Q: The target is a Toprim domain-containing protein from the TACK group.

Target sequence: MVDEMHYEEFRKTLENLVAEAVEDVVVLVEGARDEKALRLAGVRAKIVYVSRFREAVEMMPRPRKIILLLDFDSEGMKTVKRVSRLLRQMGYEVDESYHRRLRVLKRFGITTVEALAKLLEV

Starting minibinder: SLEDIIDKLMSKLSSQHRLLVYHIVHKFSQQNKTLDEQEKDALAAVKKNEKKFNLGDDKEIAEEAIKVIFKLKRENQ

In silico complex, binder last:
Amino acid sequence: MVDEMHYEEFRKTLENLVAEAVEDVVVLVEGARDEKALRLAGVRAKIVYVSRFREAVEMMPRPRKIILLLDFDSEGMKTVKRVSRLLRQMGYEVDESYHRRLRVLKRFGITTVEALAKLLEV
Amino acid sequence: SLEDIIDKLMSKLSSQHRLLVYHIVHKFSQQNKTLDEQEKDALAAVKKNEKKFNLGDDKEIAEEAIKVIFKLKRENQ
């Protein structure tokens, strides 16, 4: 079944995210609900919010990379591109790959990290 | 075949409800328990989350799909 294959892709992507997002990595999200979801999933990285990301990243030790994990809708994709460009201009290593791979969730009607959190709480 | 029955049942669910069933089966299959205990816990999880995911008529379909999935798992032991 095609949906089962897409579920397996999501699951593997989430496992890889949890394994990589540790103390030397920062994850950038939209807000507190997204942070709660990622903590439930086992992410141990420092989490910063898009609303104050420049100030937040400048006040912490320089991470190995910054993973962008914003909503999967069109506005989220635009924000990923804009924030990624700004962070690279500030000299940070930026990773958009998890955002790209998790867009498979759109096939299941899930376009926000909050909706993902609802699933992870089961 | 049991696989065909599962495919038919799953195809009746909304896409979000199919994702929920995949998630529940995966989560409870990871437990260090018998298949009977895993199935019981998976079915309880559907009931517990019925309102949260607005299952409605899909609840019975999801429960039946889970039962057939675990029947297939027993046959593959």

A: All structures and binding effects here come from computation, not measurement.

Q: What do the binder substitutions Q16L and I24E do?

A: They give a much poorer predicted binder. Both sit in helix 2, where Q16 grazed target F108 and K118, and I24 rested against target V122. No reliable binding arrangement emerges. A charge beside that valine may be costly, but the two effects cannot be separated.

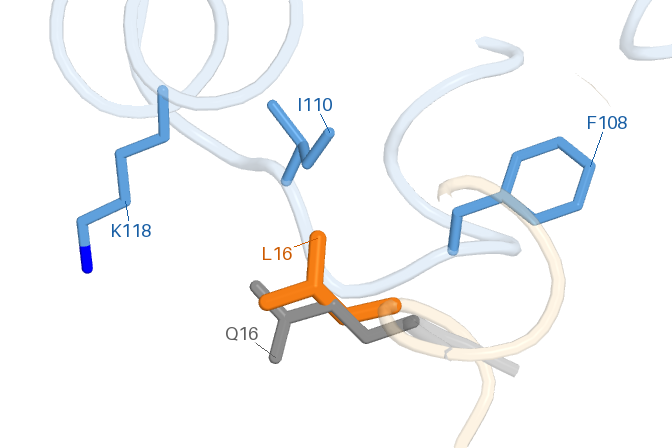
Q16L is shown near target F108, I110 and K118, with the old side chain gray, the new one orange and target residues blue. Only one of the repeated predictions is pictured each time, with dashes for its possible hydrogen bonds; a bond that most other predictions lack is treated as absent in the text.

Q: What about L19M with N49D?

A: This design comes out behind the start in the prediction. In helix 2, M19 keeps leucine's contacts with target Y7, F108, I110 and L119 and adds target F10. In helix 3, D49 only brushes target V122, which N49 packed against. Methionine's flexibility or aspartate's charge may outweigh the added contact.

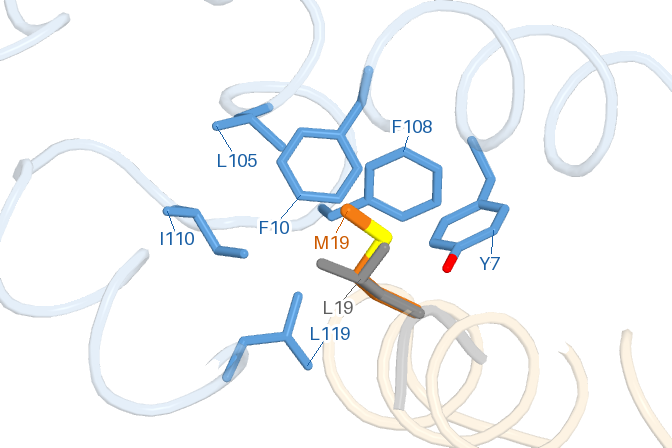
L19M is shown among target Y7, F10, F108, I110 and L119.

Q: And R18Y with F53L?

A: The prediction puts them far behind the start. Binder R18 formed a salt bridge with target D3, which tyrosine cannot do, while binder F53 lay against target K118 and V122. Either change could matter, but the new complex is too uncertain to interpret.

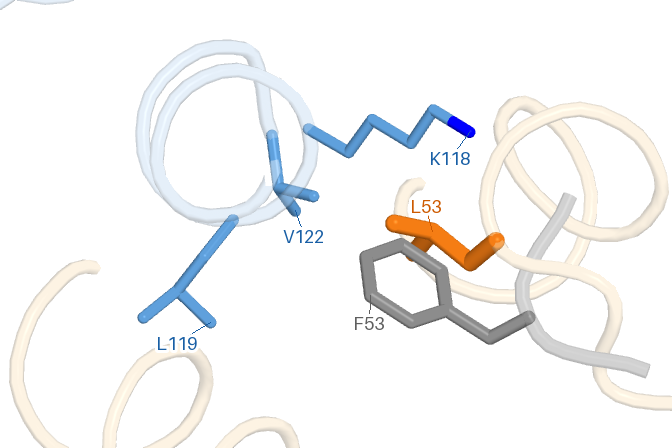
F53L appears beside target K118, L119 and V122.

Q: How do S11G, Q16D and F70W fare?

A: They make a better predicted binder, and all carry forward. Binder positions 11 and 70, in helices 1 and 4, have no lasting target contact before or after. D16 still skims target F108 but no longer target K118. These contacts do not explain the gain.

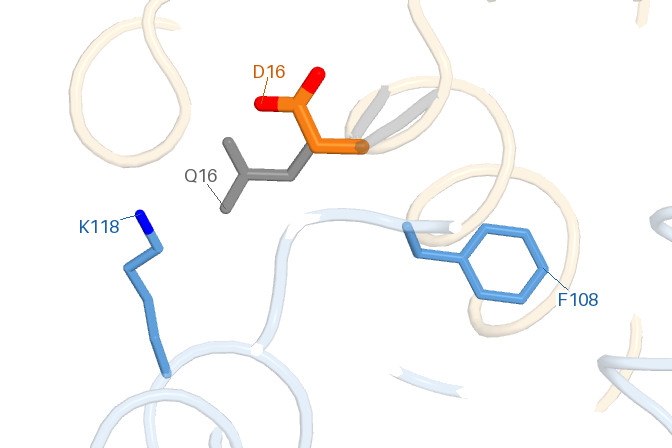
Q16D is drawn with target F108 and K118.

Q: What happens on adding K27M and N32P?

A: The design comes out ahead in the prediction and becomes the best design so far. M27 gives up lysine's packing and hydrogen bond to the backbone of target V122, while binder loop position 32 stays off the interface. Binder D7 gains contact with target M1, but the cause of the improvement is unclear.

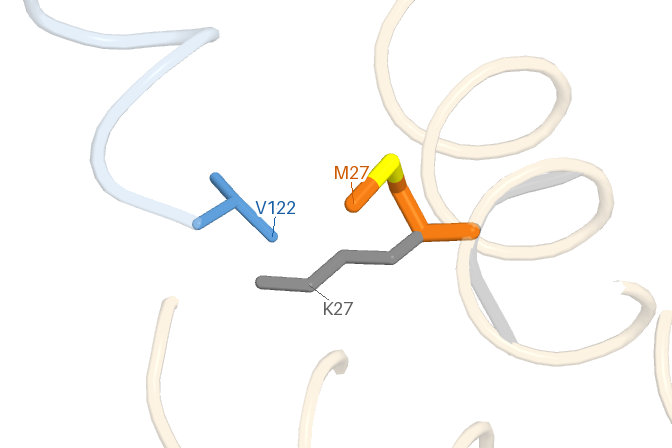
K27M is shown with target V122.

Q: What about S15W and N49V?

A: That is a much poorer predicted binder, with no dependable placement on the target. Binder S15 sat against target F108, and N49 lightly touched target V122. Tryptophan may be too bulky for serine's place, though valine could also contribute.

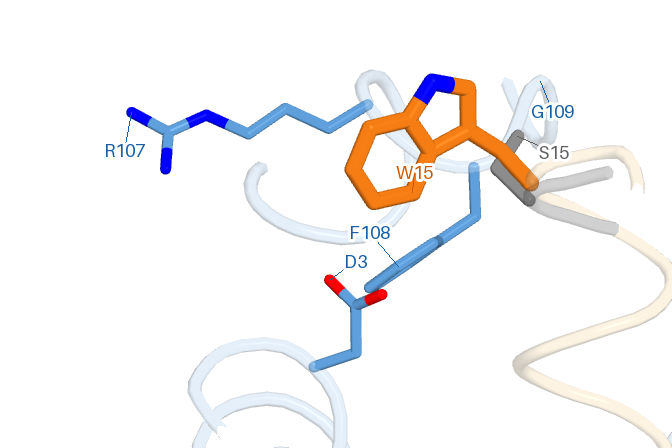
S15W appears near target D3, R107 and F108.

Q: And R18Y paired with I24W?

A: They fall far behind in the prediction. Binder R18 met target V2 and paired with target D3, while binder I24 contacted target V122. The new binding geometry is unresolved, so lost charge pairing and crowding by tryptophan are only possibilities.

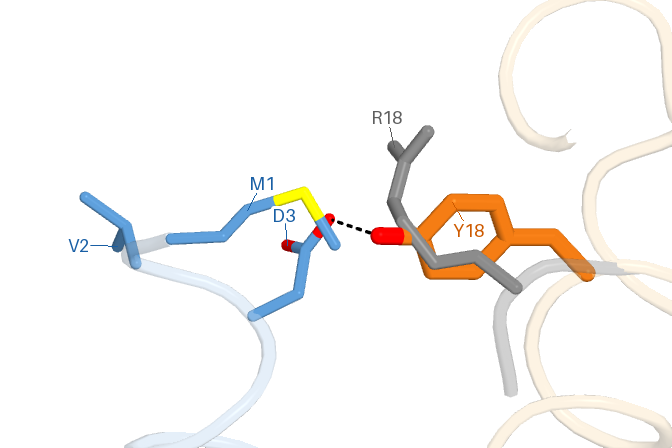
R18Y is drawn beside target M1, V2 and D3.

Q: What do Y22R, H26Y and K52H do together?

A: The result is a far poorer predicted binder that finds no convincing fit. Binder Y22 lay across target M1 through E4 and Y7, hydrogen bonding to the backbone of target V2 and E4. Binder H26 met target Y7 and R11, and binder K52 formed a salt bridge with target E121. Disturbing all these sites obscures which matters most.

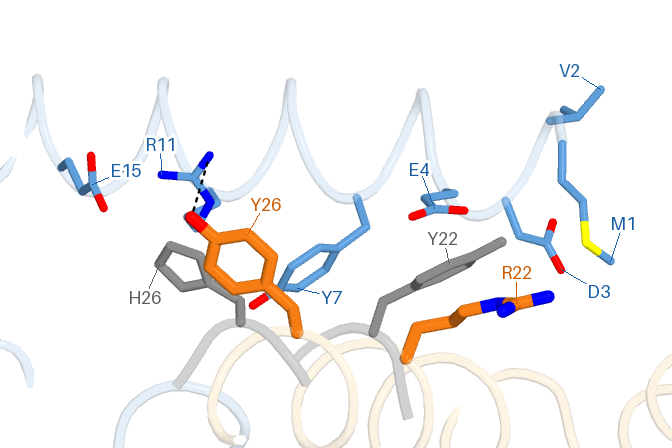
Y22R and H26Y are shown with target M1 through E4, Y7 and R11.

Q: How about S15A and L19W?

A: This pair comes out far behind in the prediction. A15 still touches target F108. W19 keeps target Y7 and F108 but trades target I110 and L119 for H6, F10 and L105. The large ring may fit this hydrophobic patch less well than leucine.

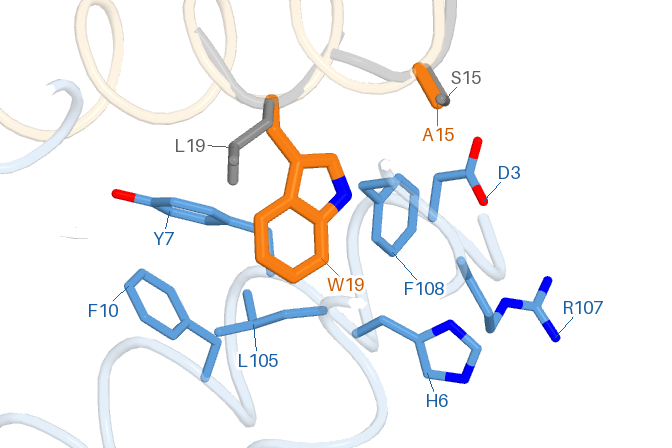
L19W and S15A appear among target H6, Y7, F10, L105 and F108.

Q: What comes of N49L with F53Y?

A: A much poorer predicted binder results. L49 packs against target V122, and Y53 hydrogen bonds to the backbone of target K118 and L119. However, the ring loses phenylalanine's packing on target L119 and V122, and binder L20 also loses that valine. The new polar bonds may not repay the lost hydrophobic contact.

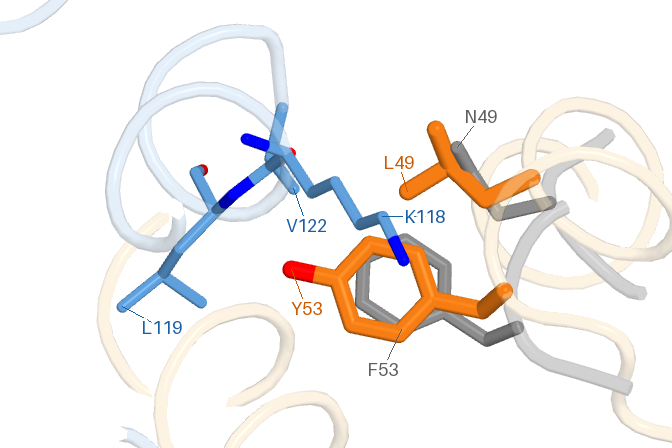
F53Y and N49L are drawn with target K118, L119 and V122.

Q: And L19F with E37K?

A: In the prediction, they come out behind the best design so far. F19 reaches target F10 and L105 but leaves target I110, while position 37 in helix 3 remains off the interface. Binder L20 loses target V122, and binder K52 loses its salt bridge to target E121, suggesting that the larger ring shifts the binder.

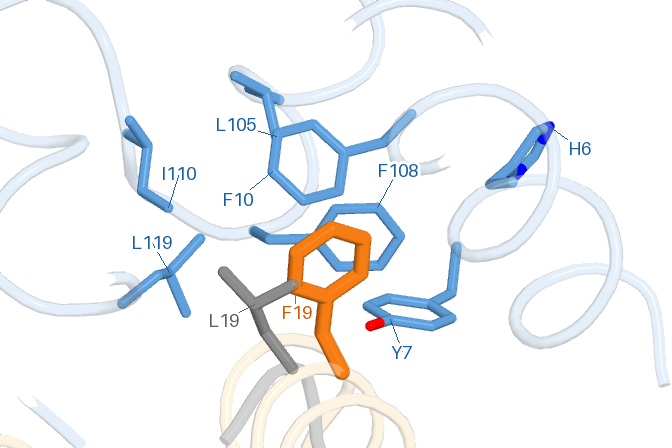
L19F is shown among target Y7, F10, L105, F108, I110 and L119.

Q: What about S15G, D16Q and L20I?

A: They make a far poorer predicted binder. G15 retains only a glancing contact with target F108, although Q16 gains a backbone hydrogen bond to it. Position 20 moves from target V122 to L119, and binder H23 loses its bond to that leucine's backbone. Glycine and the beta-branched isoleucine might unsettle helix 2.

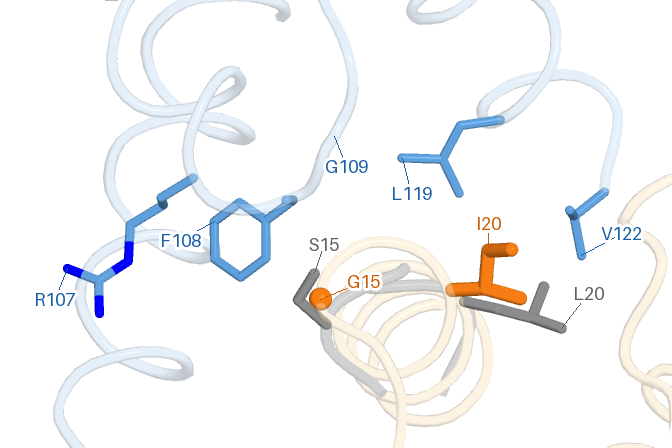
S15G and L20I appear with target R107, F108, L119 and V122.

Q: How do I6P, D7E and F53Y fare?

A: The prediction places them far behind. P6 loses isoleucine's contact with target M1 and may disrupt helix 1, whereas E7 preserves aspartate's contacts there. Y53 again exchanges packing on target L119 and V122 for hydrogen bonds to the target backbone.

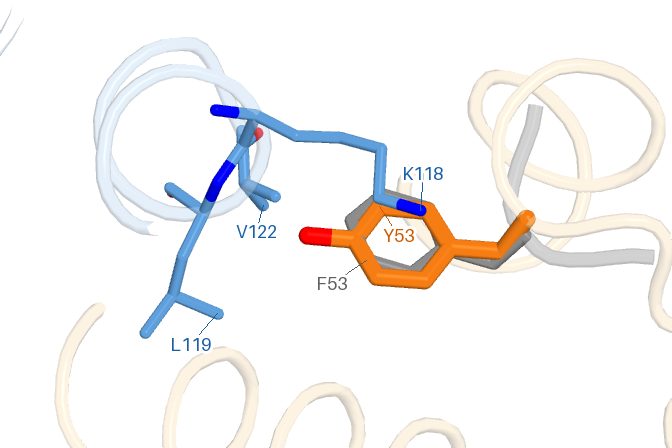
F53Y is drawn beside target K118, L119 and V122.

Q: What do S15P and M27K do?

A: They give a better predicted binder, now the best design so far. P15 stays against target F108, K27 recovers its packing and hydrogen bond with target V122, and binder L19 adds target F10. Proline near the start of helix 2 may supply a compact, rigid contact, but neither substitution can take sole credit.

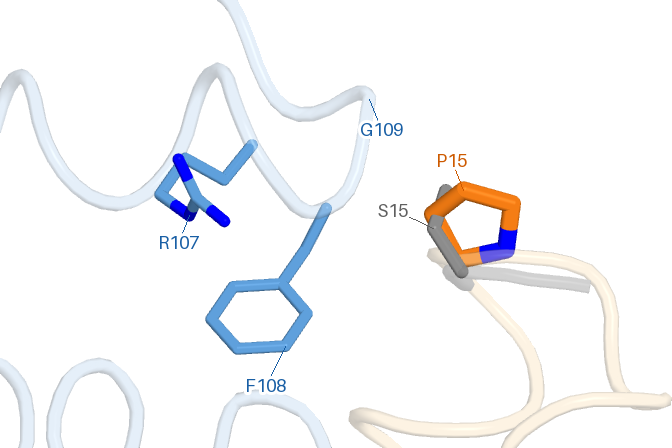
S15P is shown near target R107, F108 and G109.

Q: And D7E with D16K?

A: This design comes out far behind in the prediction. E7 touches target M1 but loses the hydrogen bond to its backbone, and binder R18 and Y22 each lose an interaction with target V2. K16 keeps the backbone bond to target F108, though its charge may be unwelcome near target K118.

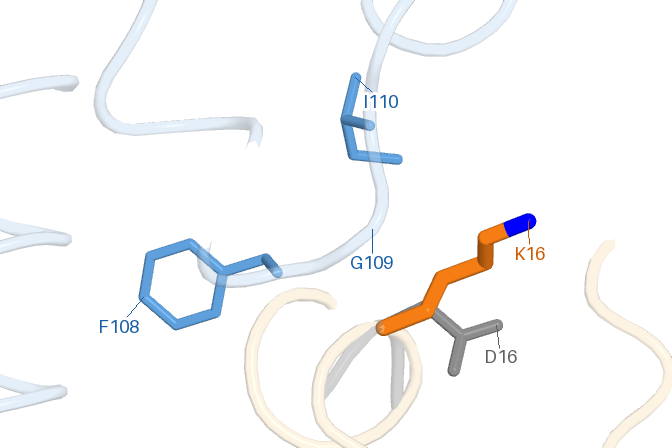
D16K appears beside target F108, G109 and I110.

Q: What about R18W and Y22H?

A: Together they yield a much poorer predicted binder. W18 spreads over target M1, V2, D3, Y7 and F108 but forfeits the salt bridge. The smaller H22 touches only target E4 and Y7, without tyrosine's hydrogen bonds. Added packing apparently cannot make up for these losses.

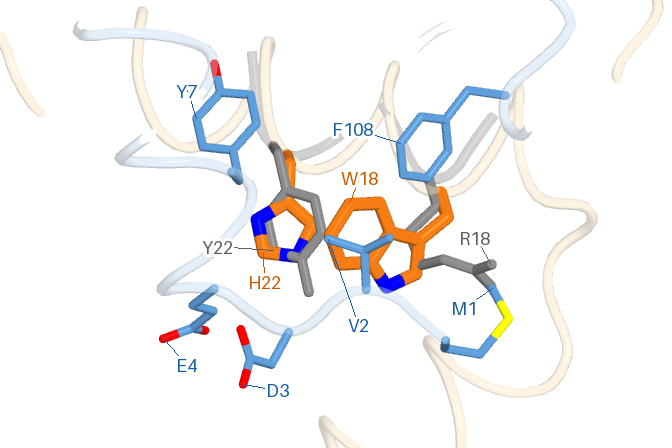
Y22H and R18W are drawn with target M1 through E4, Y7 and F108.

Q: How does R18Y fare with L19K?

A: It lands far behind in the prediction, with no trustworthy bound structure. Binder R18 paired with target D3, and binder L19 nestled among target Y7, F10, F108, I110 and L119. Removing a salt bridge while putting charge into that hydrophobic patch is a plausible cause.

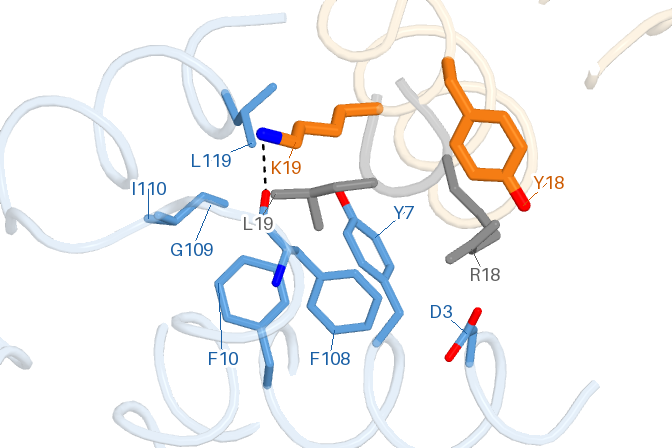
L19K and R18Y are shown with target D3, Y7, F10, F108, I110 and L119.

Q: Which design is best overall?

A: The one carrying S11G, S15P, Q16D, N32P and F70W, with K27 restored. It is a far better predicted binder than the start, and its interface is modelled with confidence.

Its sequence: SLEDIIDKLMGKLSPDHRLLVYHIVHKFSQQPKTLDEQEKDALAAVKKNEKKFNLGDDKEIAEEAIKVIWKLKRENQ

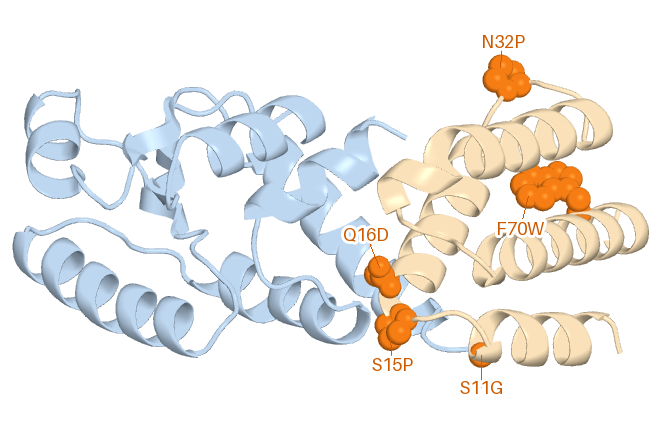
The whole final complex shows the target in pale blue, the binder in pale orange and side chains that differ from the start as orange spheres.

Q: What does this target want from a binder?

A: The predictions favor an interface built around binder helix 2: leucine at 19 in the hydrophobic patch, arginine at 18 pairing with target D3, and tyrosine at 22 bonding to the backbone of target V2 and E4. Compact P15 and the backbone of D16 meet target F108, while binder H26 meets target Y7 and R11.

Around target V122, they favor hydrophobic binder L20, I24 and F53, supported by hydrogen bonds from binder H23 and K27 and a salt bridge from binder K52 to target E121. Binder I6 and D7 hold target M1.

Designs with aromatics at 18, replacements for L19, Y22 or F53, or charge or extra bulk at 24 all come out behind in the prediction, even when they add contacts. Those are the changes to avoid, though each comes with other substitutions, so its individual effect remains an inference.